Scientist: The surface this nanobody covers combines loops, strands and the end of a helix on a DUF503 domain-containing protein from Acidobacteriota.

The target is: MYVGIGILDLHLPWATDLKARRRVVRGLVDRVHARHRISIAETGDPGLPQRAQLGVAVVSGREDEVERMLQAVLDAADDVAEATVLDWSTRILEEEPS

The starting nanobody is: QVQLQESGGGLVQAGGSLRLSCAASGSDFIILNAGWYRQAPGKEREFVATINLGGATGYADSVKGRFTISRDNAKNTVYLQMNSLKPEDTAVYYCAVAVRFLGGPPPPADYWGQGTQVTVSS

In silico complex, binder last:
């Protein structure tokens, strides 16, 4: 089985308070969940309204499916007008039962 | 450093159109995100439109379907096409950009224009 891990780092230049930031982040999470069963949650310090870090995890028996799901997160983030992707760091782990 | 110059404002009758331009100049940089904001007398500045590096756009509800933001990366210029203008659109319009400087590690930096007046008469 394959486990995909991603760390998404976003700049939200127009978020002037934590409420505006939360709206942008929630919109991204909802967009991902509308198409995929992907674990995605805000990680890191929410005290910086113009920055957000999201953690991503996916699992599949197929590596190409993990790759597609990770790519879908990046594609969804690029489609958020209020944000810019600063970094997208991914790793895929293969785990086999003994 | 980045300098912003807005242009294209002026006086127009209700139902008319204007196209605002915001030219960014300075050291080597990339515009990551750009936006337009407006401020009417006695009111707080409000969001109008934004566009990100990938071209995705967002608008305030009050301008959806009437205003279009666009960008020309070769010219480092951001535009706001304003159609079907109403007296309520009267304000000073500000361009804002978030940039990344080439060859530097610092985080993105924000710059604001000085504003251009848009006046819509009835």
């Amino acid at each position: 089985m394959y486990v995909g891990i991603g760390i998404l780092d976003l700049h939200l230049p127009w978020a002037t308070d934590l409420k505006a930031r939360r709206r942008v982040v929630r919109g991204l999470v909802d967009r991902v969940h509308a198409r995929h069963r992907i674990s995605i949650a805000e990680t890191g310090d929410p005290g910086l309204p113009q920055r957000a870090q999201l953690g991503v995890a996916v699992v599949s028996g197929r590596e190409d499916e993990v790759e597609r799901m990770l790519q879908a997160v990046l594609d969804a983030a690029d489609d958020v007008a209020e944000a810019t992707v600063l970094d997208w760091s991914t790793r895929i782990l293969e785990e086999e039962p003994s | 450093q980045v300098q912003l110059q807005e242009s294209g404002g002026g006086l127009v009758q209700a139902g008319g159109s204007l196209r605002l331009s915001c030219a960014a100049s300075g050291s080597d940089f990339i515009i990551l995100n750009a936006g337009w904001y407006r401020q009417a007398p006695g009111k707080e500045r409000e969001f109008v439109a934004t566009i990100n590096l990938g071209g995705a756009t967002g608008y305030a509800d009050s301008v959806k379907g009437r205003f279009t933001i666009s960008r020309d990366n070769a010219k480092n210029t951001v535009y706001l096409q304003m159609n079907s203008l109403k007296p309520e659109d009267t304000a000073v319009y500000y361009c804002a950009v978030a940039v990344r400087f080439l060859g530097g590690p610092p985080p993105p930096a924000d710059y604001w224009g000085q504003g251009t007046q848009v006046t819509v008469s009835s």

How does it sit there?

Colleague: Every structure and binding effect here is computed, not measured, and numbering is sequential along each chain, not by an antibody scheme. CDR1 and CDR2 meet the target's stretch from Asp78 to Thr84, while CDR3 reaches its His11, Pro13, Gln50 and Leu86. Binder Asn33, Tyr37, Thr50 and Ala96 surround target Trp14.

Scientist: What does G54A do, in CDR2?

Colleague: It is predicted to improve binding greatly. Glycine has no steady contact, whereas alanine rests against target Asp78 at the helix end. The methyl group probably fills a small gap and may stiffen the loop. This design becomes the current lead.

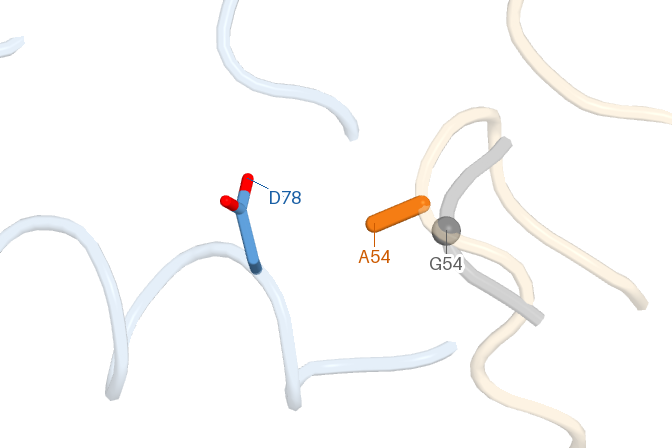
G54A beside target Asp78, with the old side chain gray, the new one orange and target residues blue. Here and below, any dashes link polar atoms that lie close in one sampled model; the text follows the consensus of the predictions, so the two can differ.

Scientist: And D110V, in CDR3?

Colleague: Predicted affinity rises. The aspartate, hydrogen-bonded to target Gln50 in the starting design, only grazes His11, Pro13 and Gln50 in the current lead. Valine packs against Pro13, whose nonpolar ring plausibly suits it better than a charge. The change is kept.

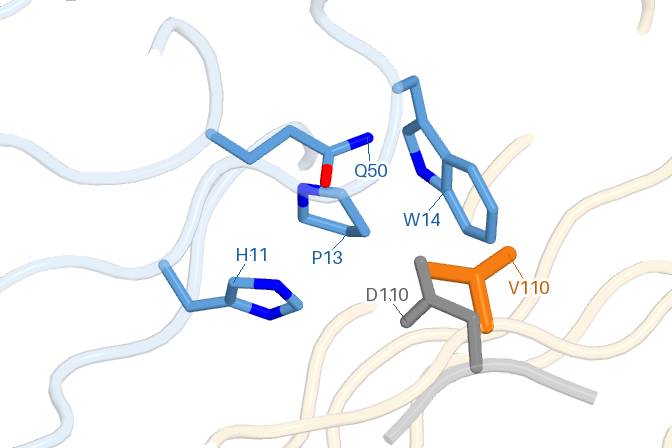
D110V with target His11, Pro13, Trp14 and Gln50.

Scientist: What about T50I, in CDR2?

Colleague: That is expected to hurt. Threonine hydrogen-bonds to target Trp14 and touches Ala81. Isoleucine lies against both and Glu82, and framework Tyr37 regains contact with Trp14, but the extra packing apparently doesn't repay the lost bond. Threonine stays.

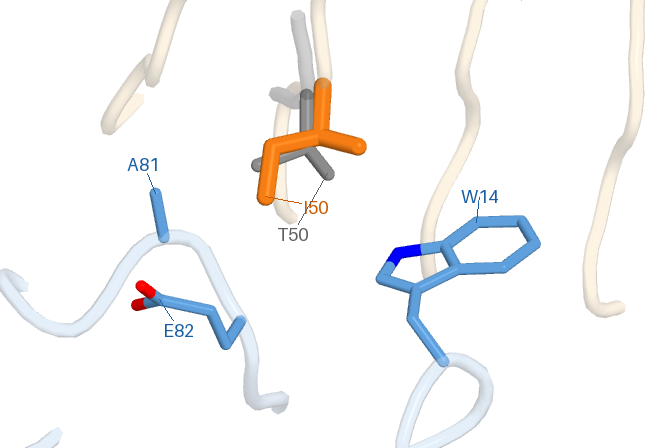
T50I with target Trp14, Ala81 and Glu82.

Scientist: Suppose we take N33A/T50I/G58M, across CDR1 and CDR2?

Colleague: The combination is predicted to improve binding. Ala33 keeps only the Trp14 contact, giving up asparagine's packing on target Pro13 and hydrogen bonds to Thr84 and the Ala81 backbone. Ile50 packs as it did alone, and Met58 reaches Glu82, where glycine merely brushed Ala81. Binder Leu32 gains target Leu86, Tyr37 meets Trp14, and Leu53 forms a backbone hydrogen bond to Thr84.

Since T50I alone is expected to hurt, its neighbors seem to matter, perhaps by letting the loops settle closer. No single change can take the credit, and all three enter the current lead.

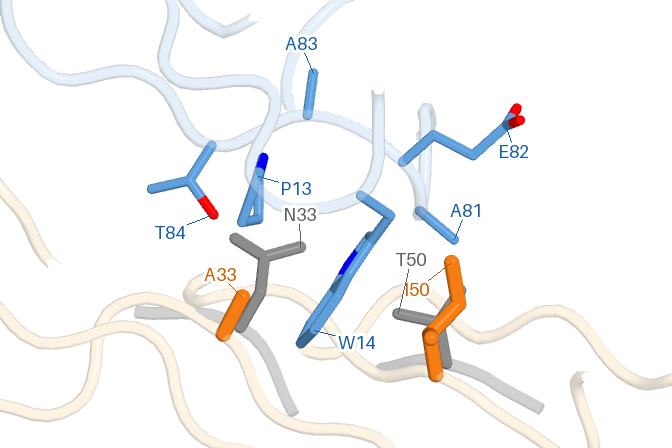
N33A and T50I with target Pro13, Trp14 and Ala81 through Thr84.

Scientist: From there, what does I50A do?

Colleague: Predicted affinity falls. Alanine retains target Trp14 but cannot reach Ala81 or Glu82. Binder Met58 picks up Ala81, yet Leu32 loses Leu86 and Leu53 loses its bond to Thr84. Isoleucine's bulk may support the surrounding fit, and it stays.

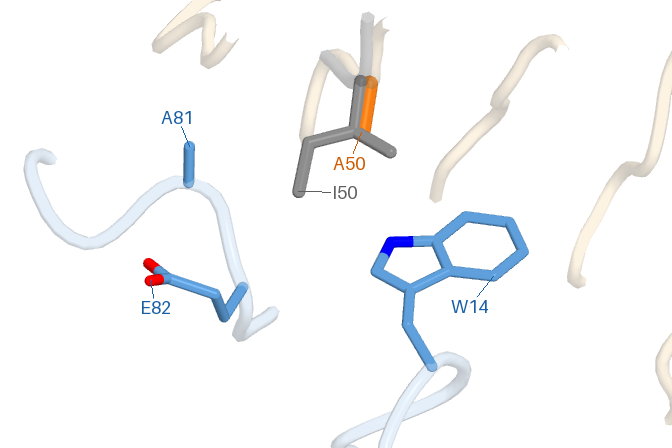
I50A with target Trp14, Ala81 and Glu82.

Scientist: And I50Y?

Colleague: It is expected to hurt badly, and no reliable bound arrangement emerges. The space isoleucine fills between target Trp14, Ala81 and Glu82 is probably too tight for an aromatic ring.

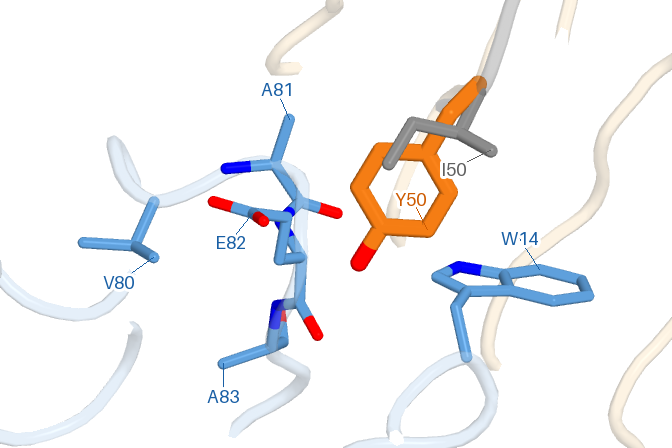
I50Y laid onto the earlier design's pose, with target Trp14 and Val80 through Ala83.

Scientist: How does R100K fare, in CDR3?

Colleague: Predicted affinity is essentially unchanged. Arginine lies against target Leu86 and hydrogen-bonds to its backbone, while lysine makes no lasting contact. Those contacts therefore look dispensable, at least with another long, positive side chain. The current lead keeps arginine.

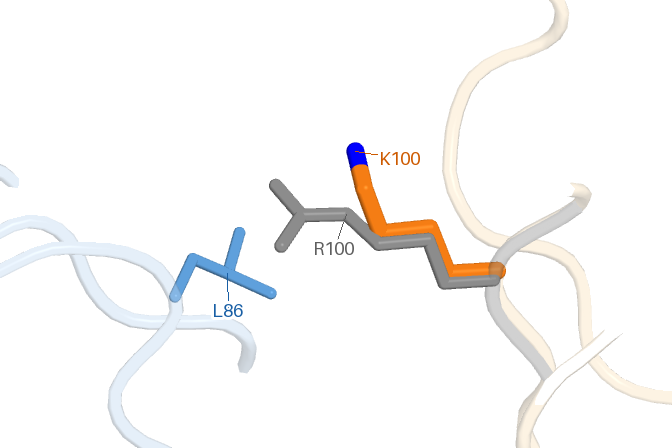
R100K with target Leu86.

Scientist: What about A34M/N52S/R100K, one in each CDR?

Colleague: Predicted affinity falls sharply, with no dependable placement on the target. Binder Ala34 only skims Trp14, but Asn52 packs against Ala81 and hydrogen-bonds to the backbone of Asp78, Val80 and Ala83. Serine may be too short for that network, or methionine too bulky at 34. R100K is neutral alone, so suspicion falls on those two.

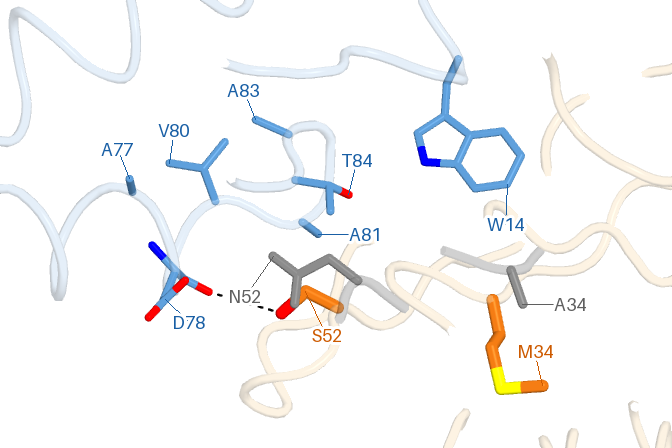
N52S and A34M with target Trp14, Ala77, Asp78, Val80, Ala81, Ala83 and Thr84.

Scientist: And A33L, in CDR1?

Colleague: It is predicted to impair binding severely. Leucine touches more than alanine does, adding target Pro13, Glu82, Ala83 and Thr84 to Trp14. However, binder Leu32 and Leu53 both lose their backbone bonds to Thr84, and Leu32 leaves Leu86. The larger side chain seems to wedge the surfaces apart.

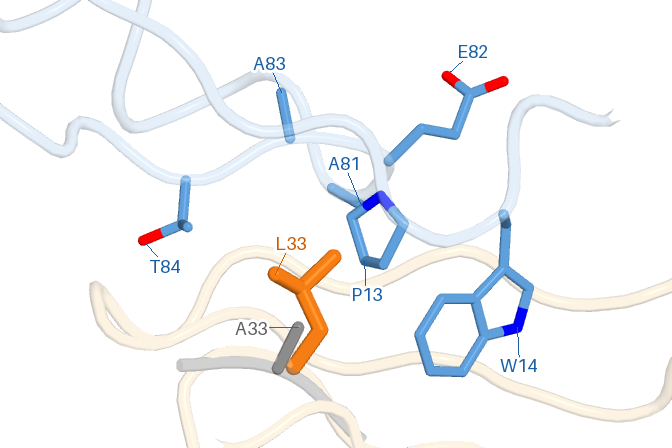
A33L with target Pro13, Trp14 and Ala81 through Thr84.

Scientist: What happens with L32V/N52D/A56G, in CDR1 and CDR2?

Colleague: They are expected to hurt greatly, and the complex becomes uncertain. Valine shortens a side chain lying on target Thr84 and Leu86, and glycine removes the methyl against Asp79 and Ala81. Aspartate resembles asparagine in shape but cannot donate hydrogen bonds to backbone carbonyls. Any of these could contribute.

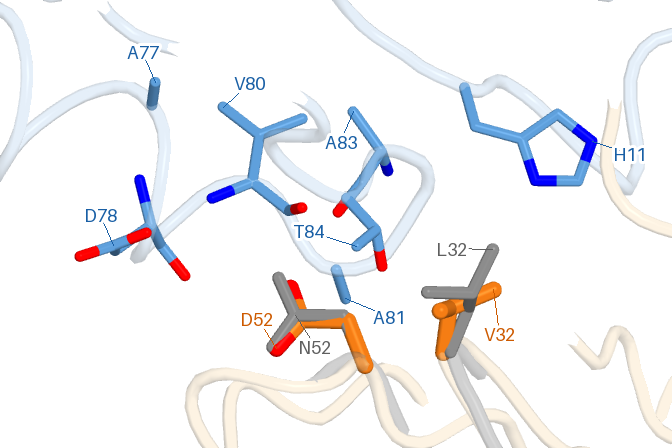
N52D and L32V laid onto the earlier design's pose, with target His11, Ala77, Asp78, Val80, Ala81, Ala83 and Thr84.

Scientist: How about R100L?

Colleague: Predicted affinity drops steeply, without a trustworthy pose. Leucine cannot make arginine's bond to target Leu86, but lysine does without it too. Losing the positive charge, or exposing a greasy side chain, is a likelier cause.

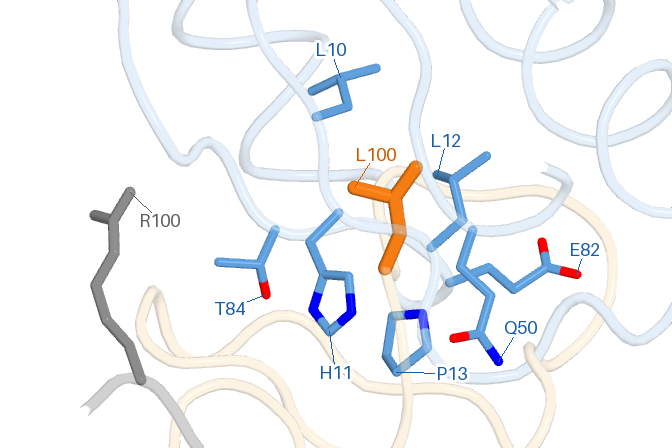
R100L laid onto the earlier design's pose, with target Leu10 through Pro13, Gln50, Glu82 and Thr84.

Scientist: And A34S/A56F/P108T, spanning the CDRs?

Colleague: This design is predicted to impair binding heavily, and its position is unresolved. Serine adds polarity near target Trp14, phenylalanine may crowd Asp79 and Ala81, and threonine replaces the proline ring lying on His11 and Leu86. Their effects can't be separated.

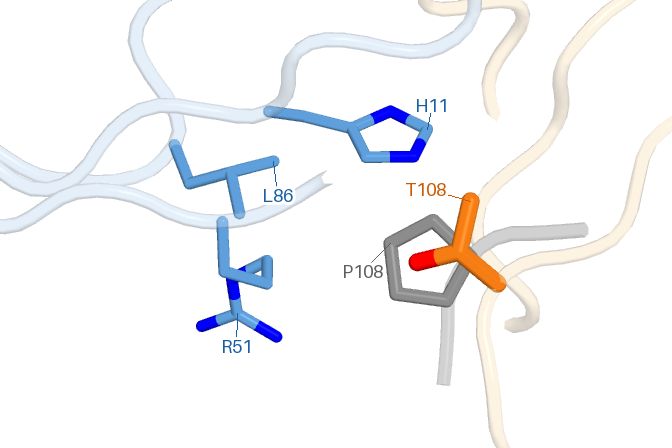
P108T laid onto the earlier design's pose, with target His11, Arg51 and Leu86.

Scientist: What does N52H do?

Colleague: It is expected to hurt severely, leaving no convincing complex. Histidine can form hydrogen bonds, but its ring probably cannot match the compact amide's fit to the backbone of target Asp78, Val80 and Ala83. This single change suggests Asn52 is an anchor.

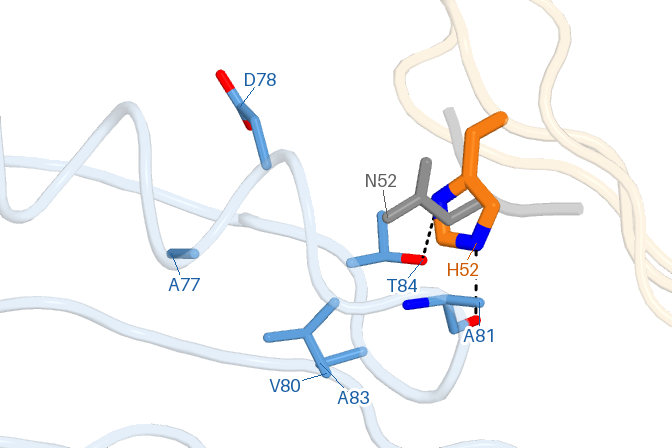
N52H with target Ala77, Asp78, Val80, Ala81, Ala83 and Thr84.

Scientist: And I50E?

Colleague: Predicted affinity falls a long way, and the binding geometry is unclear. Glutamate would put a negative charge where isoleucine packs against target Trp14 and Ala81, next to the like-charged Glu82.

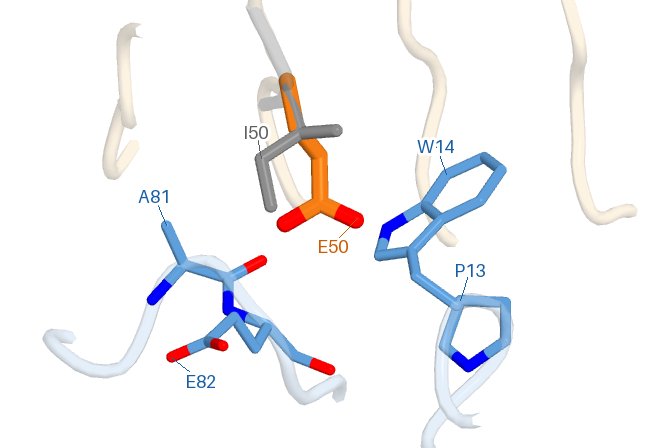
I50E laid onto the earlier design's pose, with target Pro13, Trp14, Ala81 and Glu82.

Scientist: What about R100I?

Colleague: It is predicted to impair binding greatly. Isoleucine holds no steady contact in place of arginine's with target Leu86. Binder Leu32 also loses Leu86, and Leu53 its bond to Thr84. As with leucine, a nonpolar side chain seems unsuitable, though the contacts don't show why.

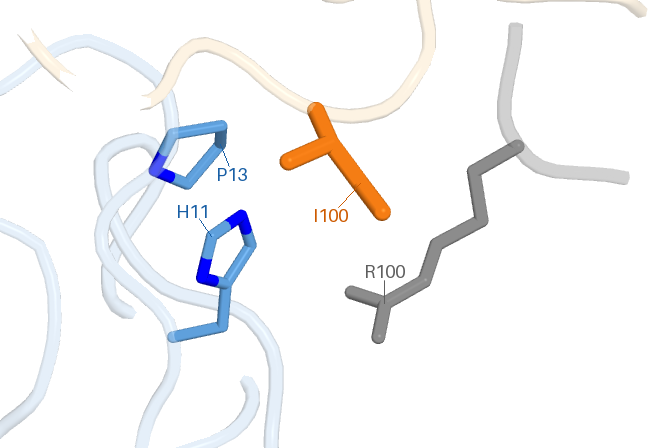
R100I with the old binder laid onto the new pose, showing target His11 and Pro13.

Scientist: How does A34I/N52E/P108L fare?

Colleague: It is expected to hurt badly, with no credible docking. Glutamate is longer than Asn52 and cannot donate its bonds to the target backbone. Isoleucine adds bulk near Trp14, and leucine removes the rigid proline at His11 and Leu86. The blame may be shared.

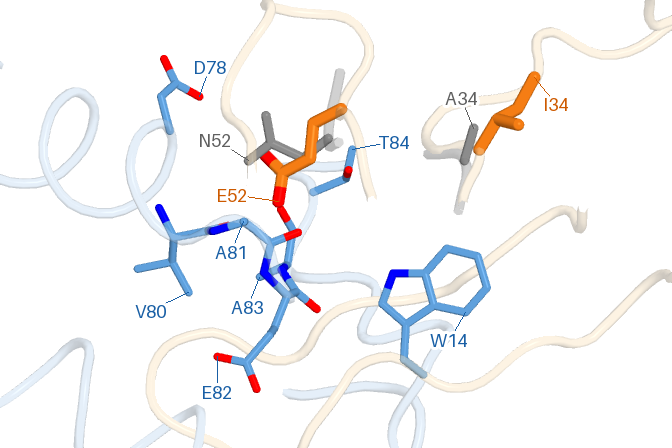
N52E and A34I laid onto the earlier design's pose, with target Trp14, Asp78 and Val80 through Thr84.

Scientist: And L32V/L53I/P108S?

Colleague: Predicted affinity falls. Val32 keeps the backbone bond to target Thr84 but loses the packing there and on Leu86. Ile53 touches Thr84 without leucine's backbone bond, and Ser108 leaves Leu86 and scarcely reaches His11. Binder Pro107 takes over those two contacts and Val110 gains Trp14, apparently without making up the loss.

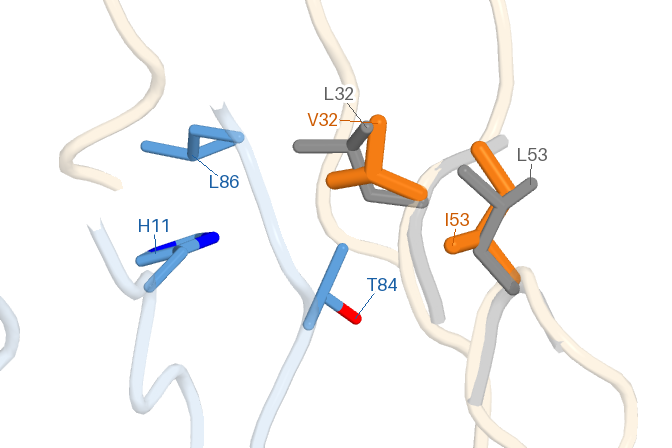
L32V and L53I with target His11, Thr84 and Leu86.

Scientist: Which design is best overall?

Colleague: The one carrying N33A/T50I/G54A/G58M/D110V. Its predicted affinity is far above the start's, and its interface is modelled with confidence.

Its sequence is: QVQLQESGGGLVQAGGSLRLSCAASGSDFIILAAGWYRQAPGKEREFVAIINLAGATMYADSVKGRFTISRDNAKNTVYLQMNSLKPEDTAVYYCAVAVRFLGGPPPPAVYWGQGTQVTVSS

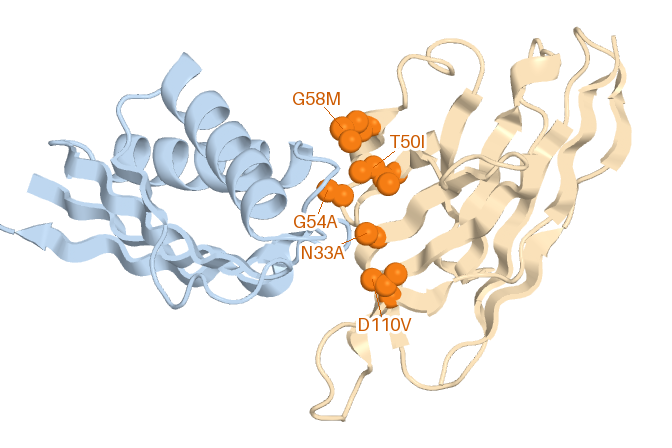
The final complex, with the target pale blue, the binder pale orange and side chains that differ from the start as orange spheres.

Scientist: So what does this target want from a binder?

Colleague: The predictions favor hydrogen bonds to its backbone amid closely fitted nonpolar packing. Binder Asn52 bonds to target Asp78, Val80 and Ala83, while the backbones of Leu32 and Leu53 hold Thr84. Around target Trp14, they favor small Ala33 with medium-sized Ile50, accompanied by Met58 against Glu82; Tyr37 and Ala96 complete that patch. Ala54 suits target Asp78, Val110 suits Pro13, and Pro108 covers His11 and Leu86. Binder position 100 prefers arginine or lysine.

They disfavor leucine at 33, a tiny, aromatic or acidic residue at 50, branched nonpolar residues at 100, and replacing Asn52. Extra contacts look like a poor trade when they cost the bonds to target Thr84.